# Fitting a nanobody to ribosome-recycling factor

How do you grip a surface that is mostly charge? Our site on ribosome-recycling factor is largely helical, with a few nonpolar side chains set among lysines and glutamates. Covering a charged group means stripping away its water, and a binder has to repay that cost.

Here is the target: MSNSDLEANMRKSVEATQRNFNTIRTGRANPSLLDRINVEYYGADTPLKSLASLSTPDSQTIAVQPFDMGSLALIEKAIATSDLGFTPNNDGKIIRINVPPLTEERRKEFCKLAAKYSEEGKVALRSVRRDAIDKIKKQEKEGDLSEDQSRDEQDQVQKTTDRFIAELEKHLADKEVEILKV

And here is our starting nanobody: DVQLVESGGGLVQPGGSLRLSCAASGRTFGIKIMGWFRQAPGKEREFIGAIRWGGGMTYYAVSEKGRFTISRDNSKNTLYLQMNSLRPEDTAVYYCAAIVRLSDGDYGSPTFYWGQGTLVTVSS

Modelled complex:
């Protein structure tokens, strides 16, 4: 097995773990949080998204820009009286919503899930390592590799494995910092 | 349990520097990440930066790049925040935080610890 084949297989395992980390959503601001808000507009219940442009200027803020400035107060009231717990801040042109931070219990849940995904990724990397070492030992037994060549190849497999495990550990720490700061 | 105690706060003039310390005590073996936050009057607690305890990799909030430096002393289980070029808007209570995982066979269920804070006032 070439070292490039080994690295490709290990990269796949790290990328799968990265996709799992990405399912842990710590971003608070998302325009879809306002999807169920309706505004009484000209006598009709009208979805907020039909009356305003929604954006996220940062991870904690939803900005609401009315298409009709005459609806600004109606939109503010609809947001404030929703059961979503938002406090709109109206500056006379735009409404800004600051989305509340995560609870400590939710942070614990996210950290536990991240640790689980990291451990699963490490198990996958060790399985790739075992398969590679088994193939090298078989080649040695069959006379395709000398004892010295086999040892050198096994050492390279271990070094490559250690590098990818360290990358996973870095990704876990990155995710844990992301969870801590929100 | 882990206990975090901040120190080094005080009054400093604009443009000045200050070094904060956070001493960790108790069952510190399980510390994985430590970090600094601050909370100005009337504002939410704001992330400044963090350090991975193993290996020392640092992370900073984008807004604080270049003025603040996070470091640690493993022998004293102490986290530091060096603050330079201080401005009046840096006035806040500064908090130390830690993510701790104890080895209990359940992926070291995480616990978060916070210090009581140290006040930094930047004023002429």
């Amino acid at each position: 097995m070439s070292n490039s084949d080994l690295e490709a297989n290990m990269r796949k395992s790290v990328e799968a773990t990265q996709r799992n980390f990405n399912t842990i959503r710590t971003g608070r601001a998302n325009p879809s949080l306002l999807d169920r808000i309706n505004v009484e507009y000209y006598g009709a219940d009208t979805p907020l998204k039909s009356l305003a442009s929604l954006s996220t200027p940062d991870s904690q803020t939803i900005a609401v820009q009315p298409f009709d400035m005459g609806s600004l107060a109606l939109i503010e009231k609809a947001i404030a009286t929703s059961d979503l717990g938002f406090t709109p801040n109206n500056d006379g042109k735009i409404i800004r919503i600051n989305v509340p931070p995560l609870t400590e219990e939710r942070r614990k849940e996210f950290c536990k899930l991240a640790a689980k995904y990291s451990e699963e990724g490490k198990v996958a990397l060790r399985s790739v390592r075992r398969d590679a070492i088994d193939k090298i030992k078989k080649q040695e037994k069959e006379g395709d590799l000398s004892e010295d060549q086999s040892r050198d190849e096994q050492d390279q497999v271990q070094k490559t494995t250690d590098r990818f495990i360290a990358e996973l550990e870095k990704h876990l720490a990155d995710k844990e910092v992301e969870i801590l700061k929100v | 349990d882990v206990q975090l105690v901040e120190s080094g706060g005080g009054l400093v003039q604009p443009g000045g520097s200050l070094r904060l310390s956070c001493a960790a005590s108790g069952r510190t073996f399980g510390i994985k990440i430590m970090g600094w936050f601050r909370q100005a009057p009337g504002k939410e607690r704001e992330f400044i930066g963090a350090i991975r305890w193993g290996g020392g990799m640092t992370y900073y909030a984008v807004s604080e790049k270049g003025r603040f430096t996070i470091s640690r002393d493993n022998s004293k289980n102490t986290l530091y925040l060096q603050m330079n070029s201080l401005r009046p808007e840096d006035t806040a209570v500064y908090y130390c935080a830690a993510i701790v995982r104890l080895s209990d066979g359940d992926y070291g269920s995480p616990t978060f610890y916070w210090g009581q804070g140290t006040l930094v006032t930047v004023s002429s």

Numbering runs sequentially along each chain, with no antibody scheme. Every structure and outcome you will meet is computed, so experiments might tell a different story. Each variant builds on the current lead, the best design so far.

## Variant 1: I33W, Y59H and I99V

We begin with a change in each binding loop. Ile33 in CDR1 touches target Ala173, Glu176 and Val177. Tyr59 in CDR2 hydrogen-bonds to target Asp174 and lies against Val177, while Ile99 in CDR3 meets target Glu176 and Leu180.

With the current lead as the baseline, the trio lowers predicted affinity. No reliable pose emerges, and we cannot single out a culprit.

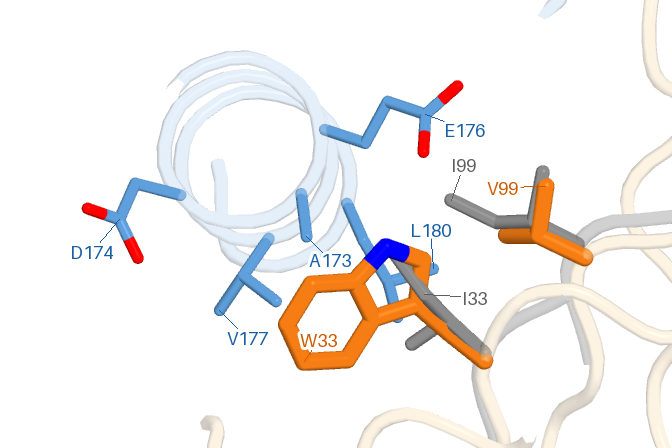
I33W and I99V laid onto the earlier pose near target Glu176, Val177 and Leu180, with old side chains gray, new ones orange and target residues blue. The close-ups each come from a single predicted structure, whose polar contacts are dashed; the discussion ignores those that don't recur across predictions.

## Variant 2: I33S

Now serine replaces Ile33, the neighbor of target Ala173, Glu176 and Val177. This change decreases the binder's computed affinity. Its placement is uncertain, but a small hydroxyl side chain probably covers the target's alanine and valine poorly.

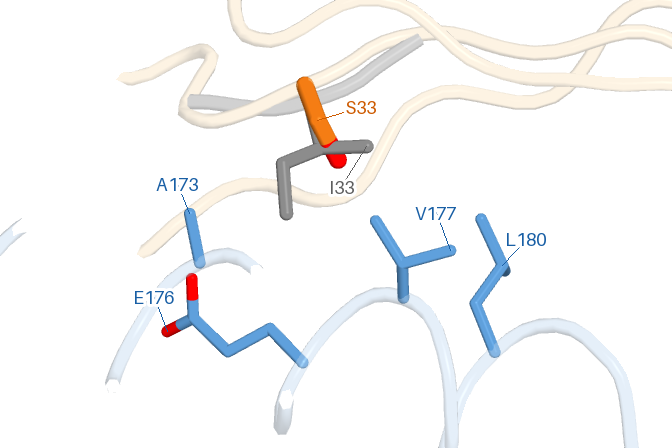
I33S superimposed on the earlier pose, near target Ala173, Glu176 and Val177.

## Variant 3: F112N

Over in CDR3, Phe112 rests against target Arg107, Lys108, Cys111 and Leu180. With asparagine there, the modelled association seems to deteriorate. We get no dependable pose, though a short amide is plausibly a poor partner for leucine, cysteine and the hydrocarbon stems of basic residues.

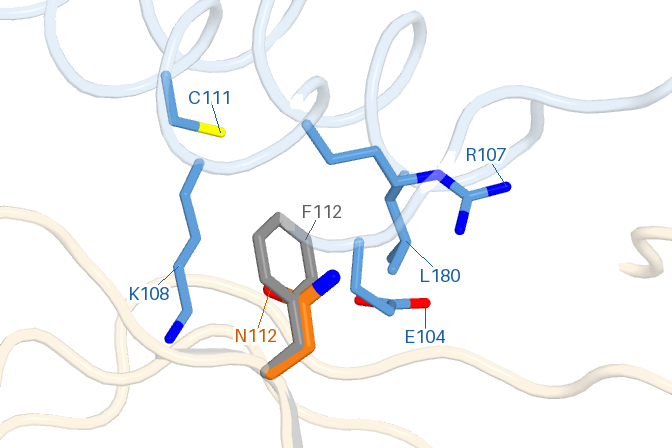
F112N on the earlier pose, near target Arg107, Cys111 and Leu180.

## Variant 4: I99R and D106Y

Both changes sit in CDR3, where Ile99 contacts target Glu176 and Leu180, and Asp106 just grazes target Lys112. If we apply them, binding is expected to go down. The pose is unresolved, so contacts cannot tell us why.

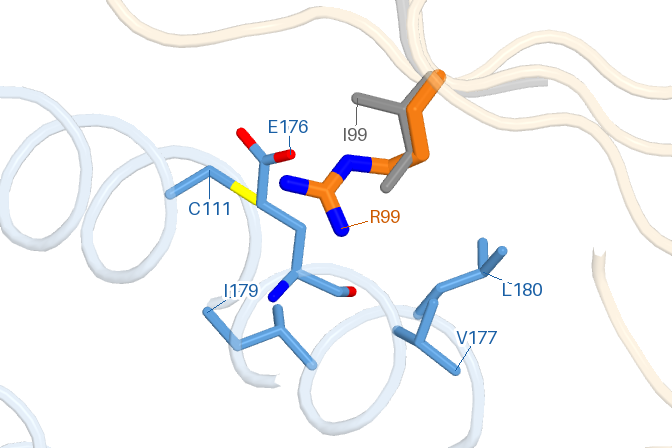
I99R on the earlier pose, near target Glu176 and Leu180.

## Variant 5: M57N and T111D

Met57 in CDR2 leans on target Lys170, while Thr111 in CDR3 has no lasting partner. By the model's reckoning, this variant is a far stronger binder, and it becomes the current lead.

Asn57 only brushes target Lys170, but Asp111 forms a salt bridge with target Lys108. That pairing may explain the gain, although the two changes are never separated. Framework Arg45 also comes near target Arg107, an apparently tolerable meeting of like charges.

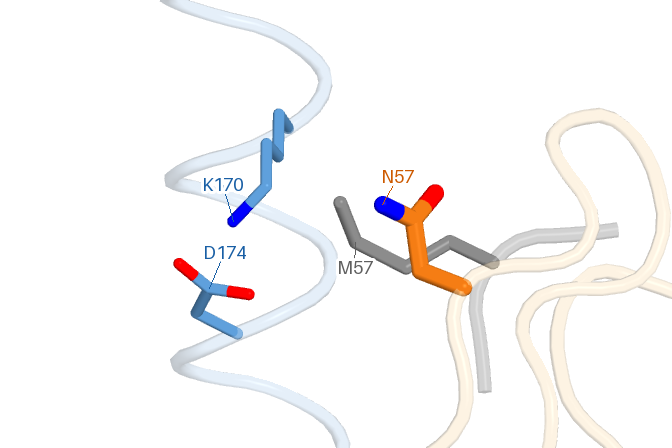
M57N beside target Lys170 and Asp174.

## Variant 6: I99R

Here arginine alone replaces Ile99, beside target Glu176 and Leu180. Relative to the current lead, this sharply lowers predicted affinity. You might expect a salt bridge to the glutamate, but no convincing pose appears. Losing compact nonpolar contact with the leucine probably outweighs any attraction.

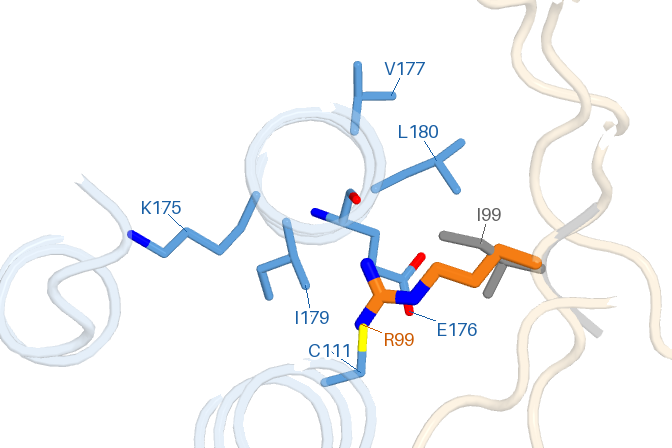
I99R overlaid on the earlier pose, near target Glu176, Val177 and Leu180.

## Variant 7: I99Y and F112R

Ile99 touches target Glu176 and Leu180. The binder's Phe112 shares that leucine and now reaches target Glu104 as well as Arg107, Lys108 and Cys111. Together, these changes greatly decrease computed affinity. Without a trustworthy pose, added bulk and added charge both remain suspects.

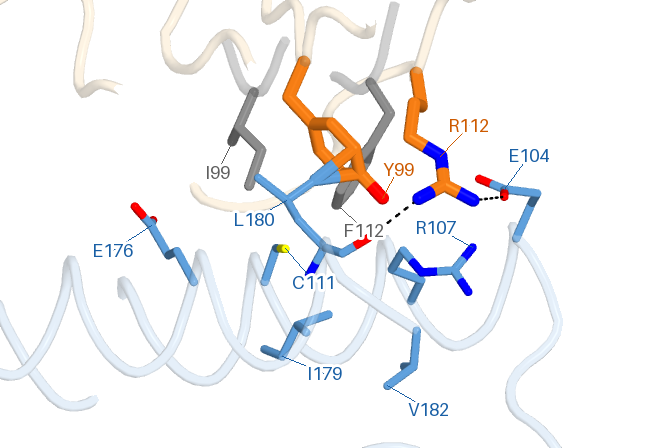
I99Y and F112R near target Arg107, Glu176 and Leu180.

## Variant 8: F112E

What about an acid in place of Phe112, whose target neighbors include Arg107, Lys108 and Leu180? With F112E, the modelled association seems to deteriorate badly. The binder finds no settled position, perhaps because nearby positive charges cannot repay the cost of burying a carboxylate.

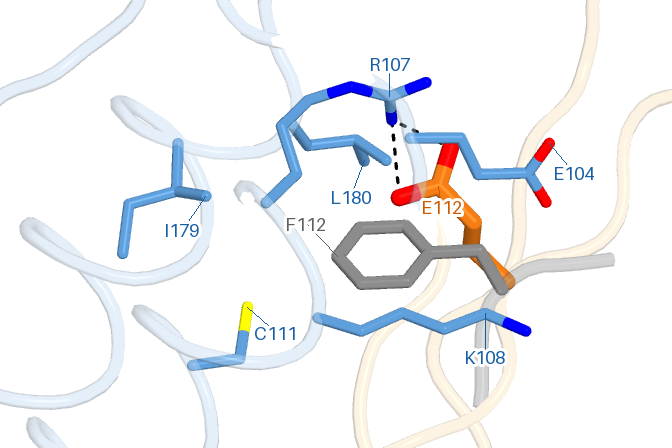
F112E near target Arg107, Lys108 and Leu180.

## Variant 9: Y59F, R101Y and F112I

Tyr59 hydrogen-bonds to target Asp174, Arg101 in CDR3 forms a salt bridge with target Glu176, and Phe112 covers the patch around target Leu180. If we change all three, binding is predicted to go up, and all three carry forward.

Phe59 still lies against target Asp174 and Val177, without the hydrogen bond. Tyr101 hydrogen-bonds to target Glu176 and reaches Ala115. Ile112 keeps target Arg107, Cys111 and Leu180. Nearby, binder Pro110, Asp111 and Trp114 gain packing against target Ala115, Lys108 and Glu104, respectively. A snugger CDR3 is a reasonable explanation, but no single change can claim the credit.

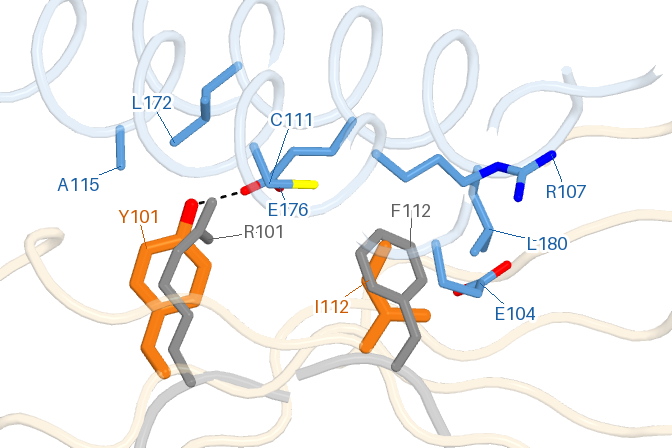
R101Y and F112I near target Ala115, Glu176 and Leu180.

## Variant 10: R52K and I112D

Arg52 in CDR2 rests on target Ala173, and Ile112 on target Arg107, Cys111 and Leu180. The model rates this variant a far weaker binder than the current lead. It yields no firm pose. The acid is the likelier cause, given F112E, but the lysine may contribute.

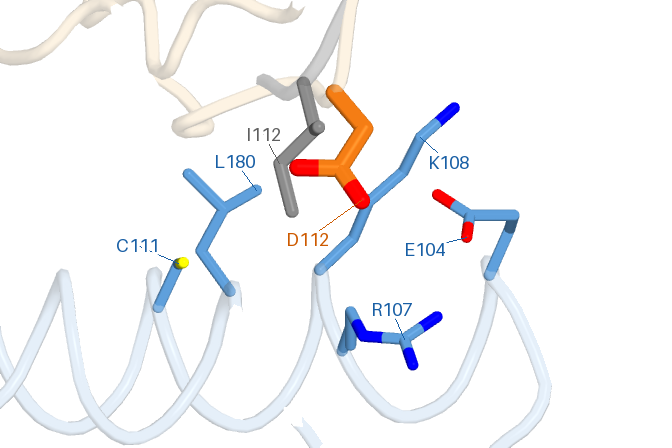
I112D on the earlier pose, near target Arg107, Cys111 and Leu180.

## Variant 11: I33D, Y107T and P110V

Ile33 covers target Ala173 and Val177. In CDR3, Tyr107 touches target Ala115, and Pro110 meets target Cys111, Lys112 and Ala115. Against the current lead, these changes steeply lower predicted affinity. The geometry is uncertain, and misplaced charge, a lost ring or a looser loop could each matter.

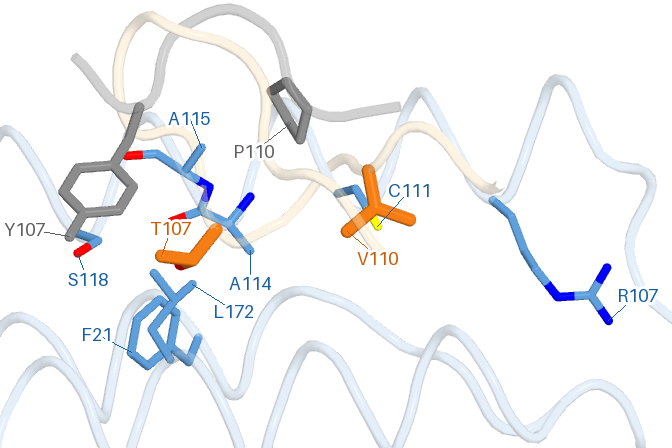
Y107T and P110V on the earlier pose, near target Cys111 and Ala115.

## Variant 12: R52K, Y101R and D111G

Arg52 touches target Ala173, Tyr101 engages target Ala115 and Glu176, and Asp111 pairs with target Lys108. Changing them greatly decreases the binder's computed affinity.

Lys52 keeps target Ala173 and adds a salt bridge to Asp174. Arg101 bridges to target Glu176 and touches Leu172, while Gly111 has no steady partner. The new salt bridges apparently cannot make up for what is lost, though we cannot apportion the damage.

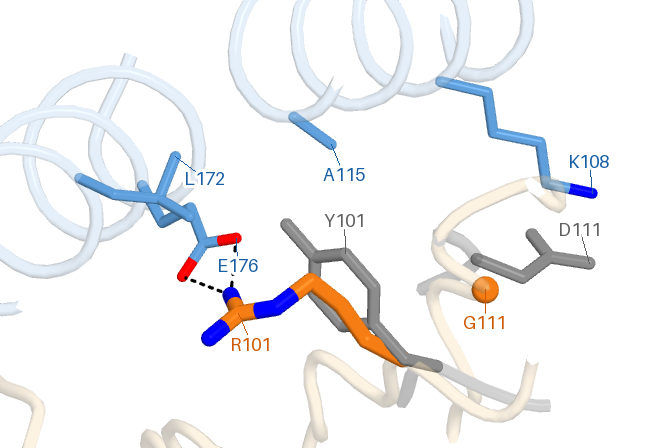
Y101R and D111G with target Lys108, Ala115, Leu172 and Glu176.

## Variant 13: I112N

Asparagine now replaces Ile112, against target Arg107, Cys111 and Leu180. With this change, the modelled association seems to deteriorate severely. No clear pose results, but these side chains are broadly similar in size, which points toward polarity as the problem.

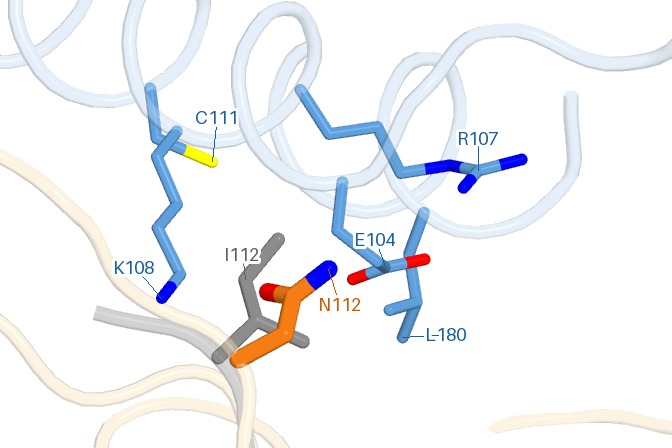
I112N overlaid on the earlier pose, near target Arg107, Cys111 and Leu180.

## Variant 14: F59R, Y107F and I112H

Phe59 contacts target Asp174 and Val177, Tyr107 meets target Ala115, and Ile112 sits by target Leu180. If we apply these changes, binding is expected to go down a long way. The model cannot place the binder reliably. Histidine would fit the trouble with polar residues at binder position 112, but it is not tested alone.

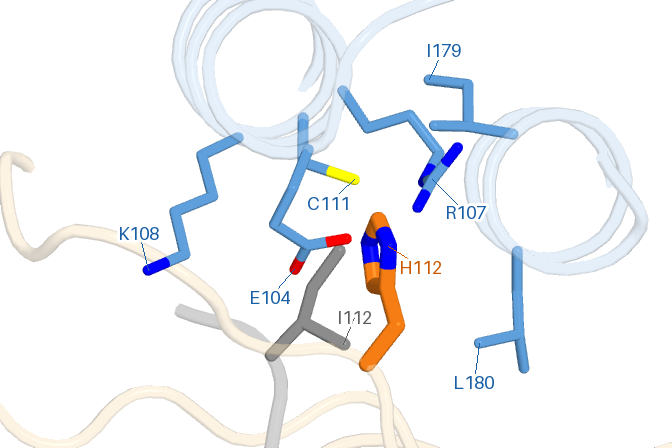
I112H near target Arg107, Cys111 and Leu180.

## Variant 15: F59Y

This change returns a hydroxyl to Phe59, which lies against target Asp174 and Val177. By the model's reckoning, the variant is a stronger binder than the current lead, and we keep it. Tyr59 retains both contacts and regains the hydrogen bond to target Asp174, the likely source of the gain. So variant 9 probably improves despite Y59F.

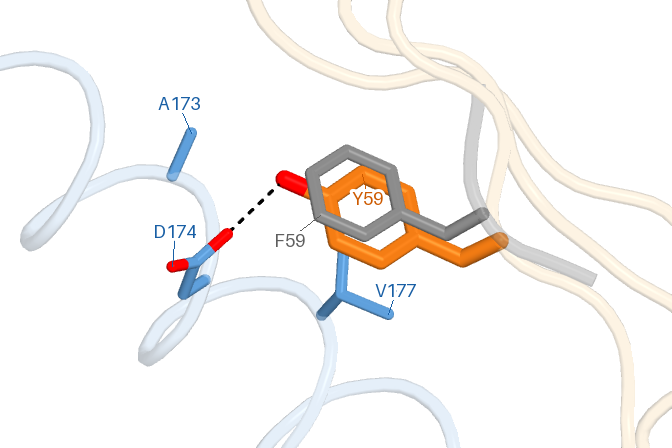
F59Y with target Ala173, Asp174 and Val177.

## The resulting design: M57N, R101Y, T111D and F112I

Variant 15 is our best overall, predicted to bind far better than the start, with moderate confidence in its interface.

Here is its sequence: DVQLVESGGGLVQPGGSLRLSCAASGRTFGIKIMGWFRQAPGKEREFIGAIRWGGGNTYYAVSEKGRFTISRDNSKNTLYLQMNSLRPEDTAVYYCAAIVYLSDGDYGSPDIYWGQGTLVTVSS

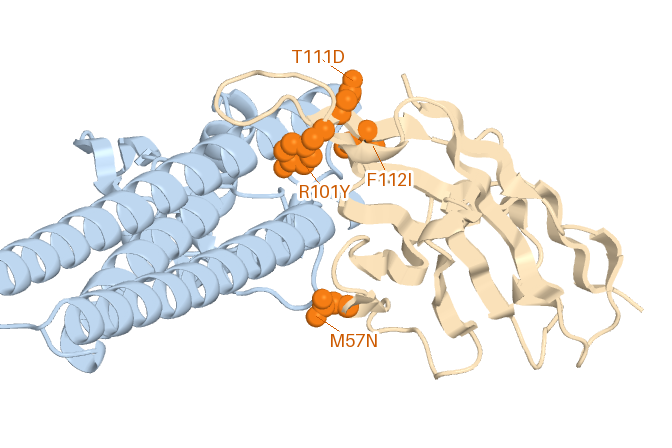
The whole final complex, with the target pale blue, the binder pale orange and side chains that differ from the start as orange spheres.

So what does this target want? The predictions favor nonpolar cover for its Ala173, Val177 and Leu180, supplied by binder Ile33, Ile99 and Ile112. Phenylalanine also serves at binder position 112.

Around that center, they favor side chains that both pack and make a polar bond: Tyr59 with target Asp174, Tyr101 with target Glu176, and Asp111 with target Lys108. Of these three, only Tyr59 is tested alone.

They disfavor serine at binder position 33, arginine at 99, and polar or charged residues at 112. On this surface, a nearby opposite charge seems too little reason to give up a nonpolar contact.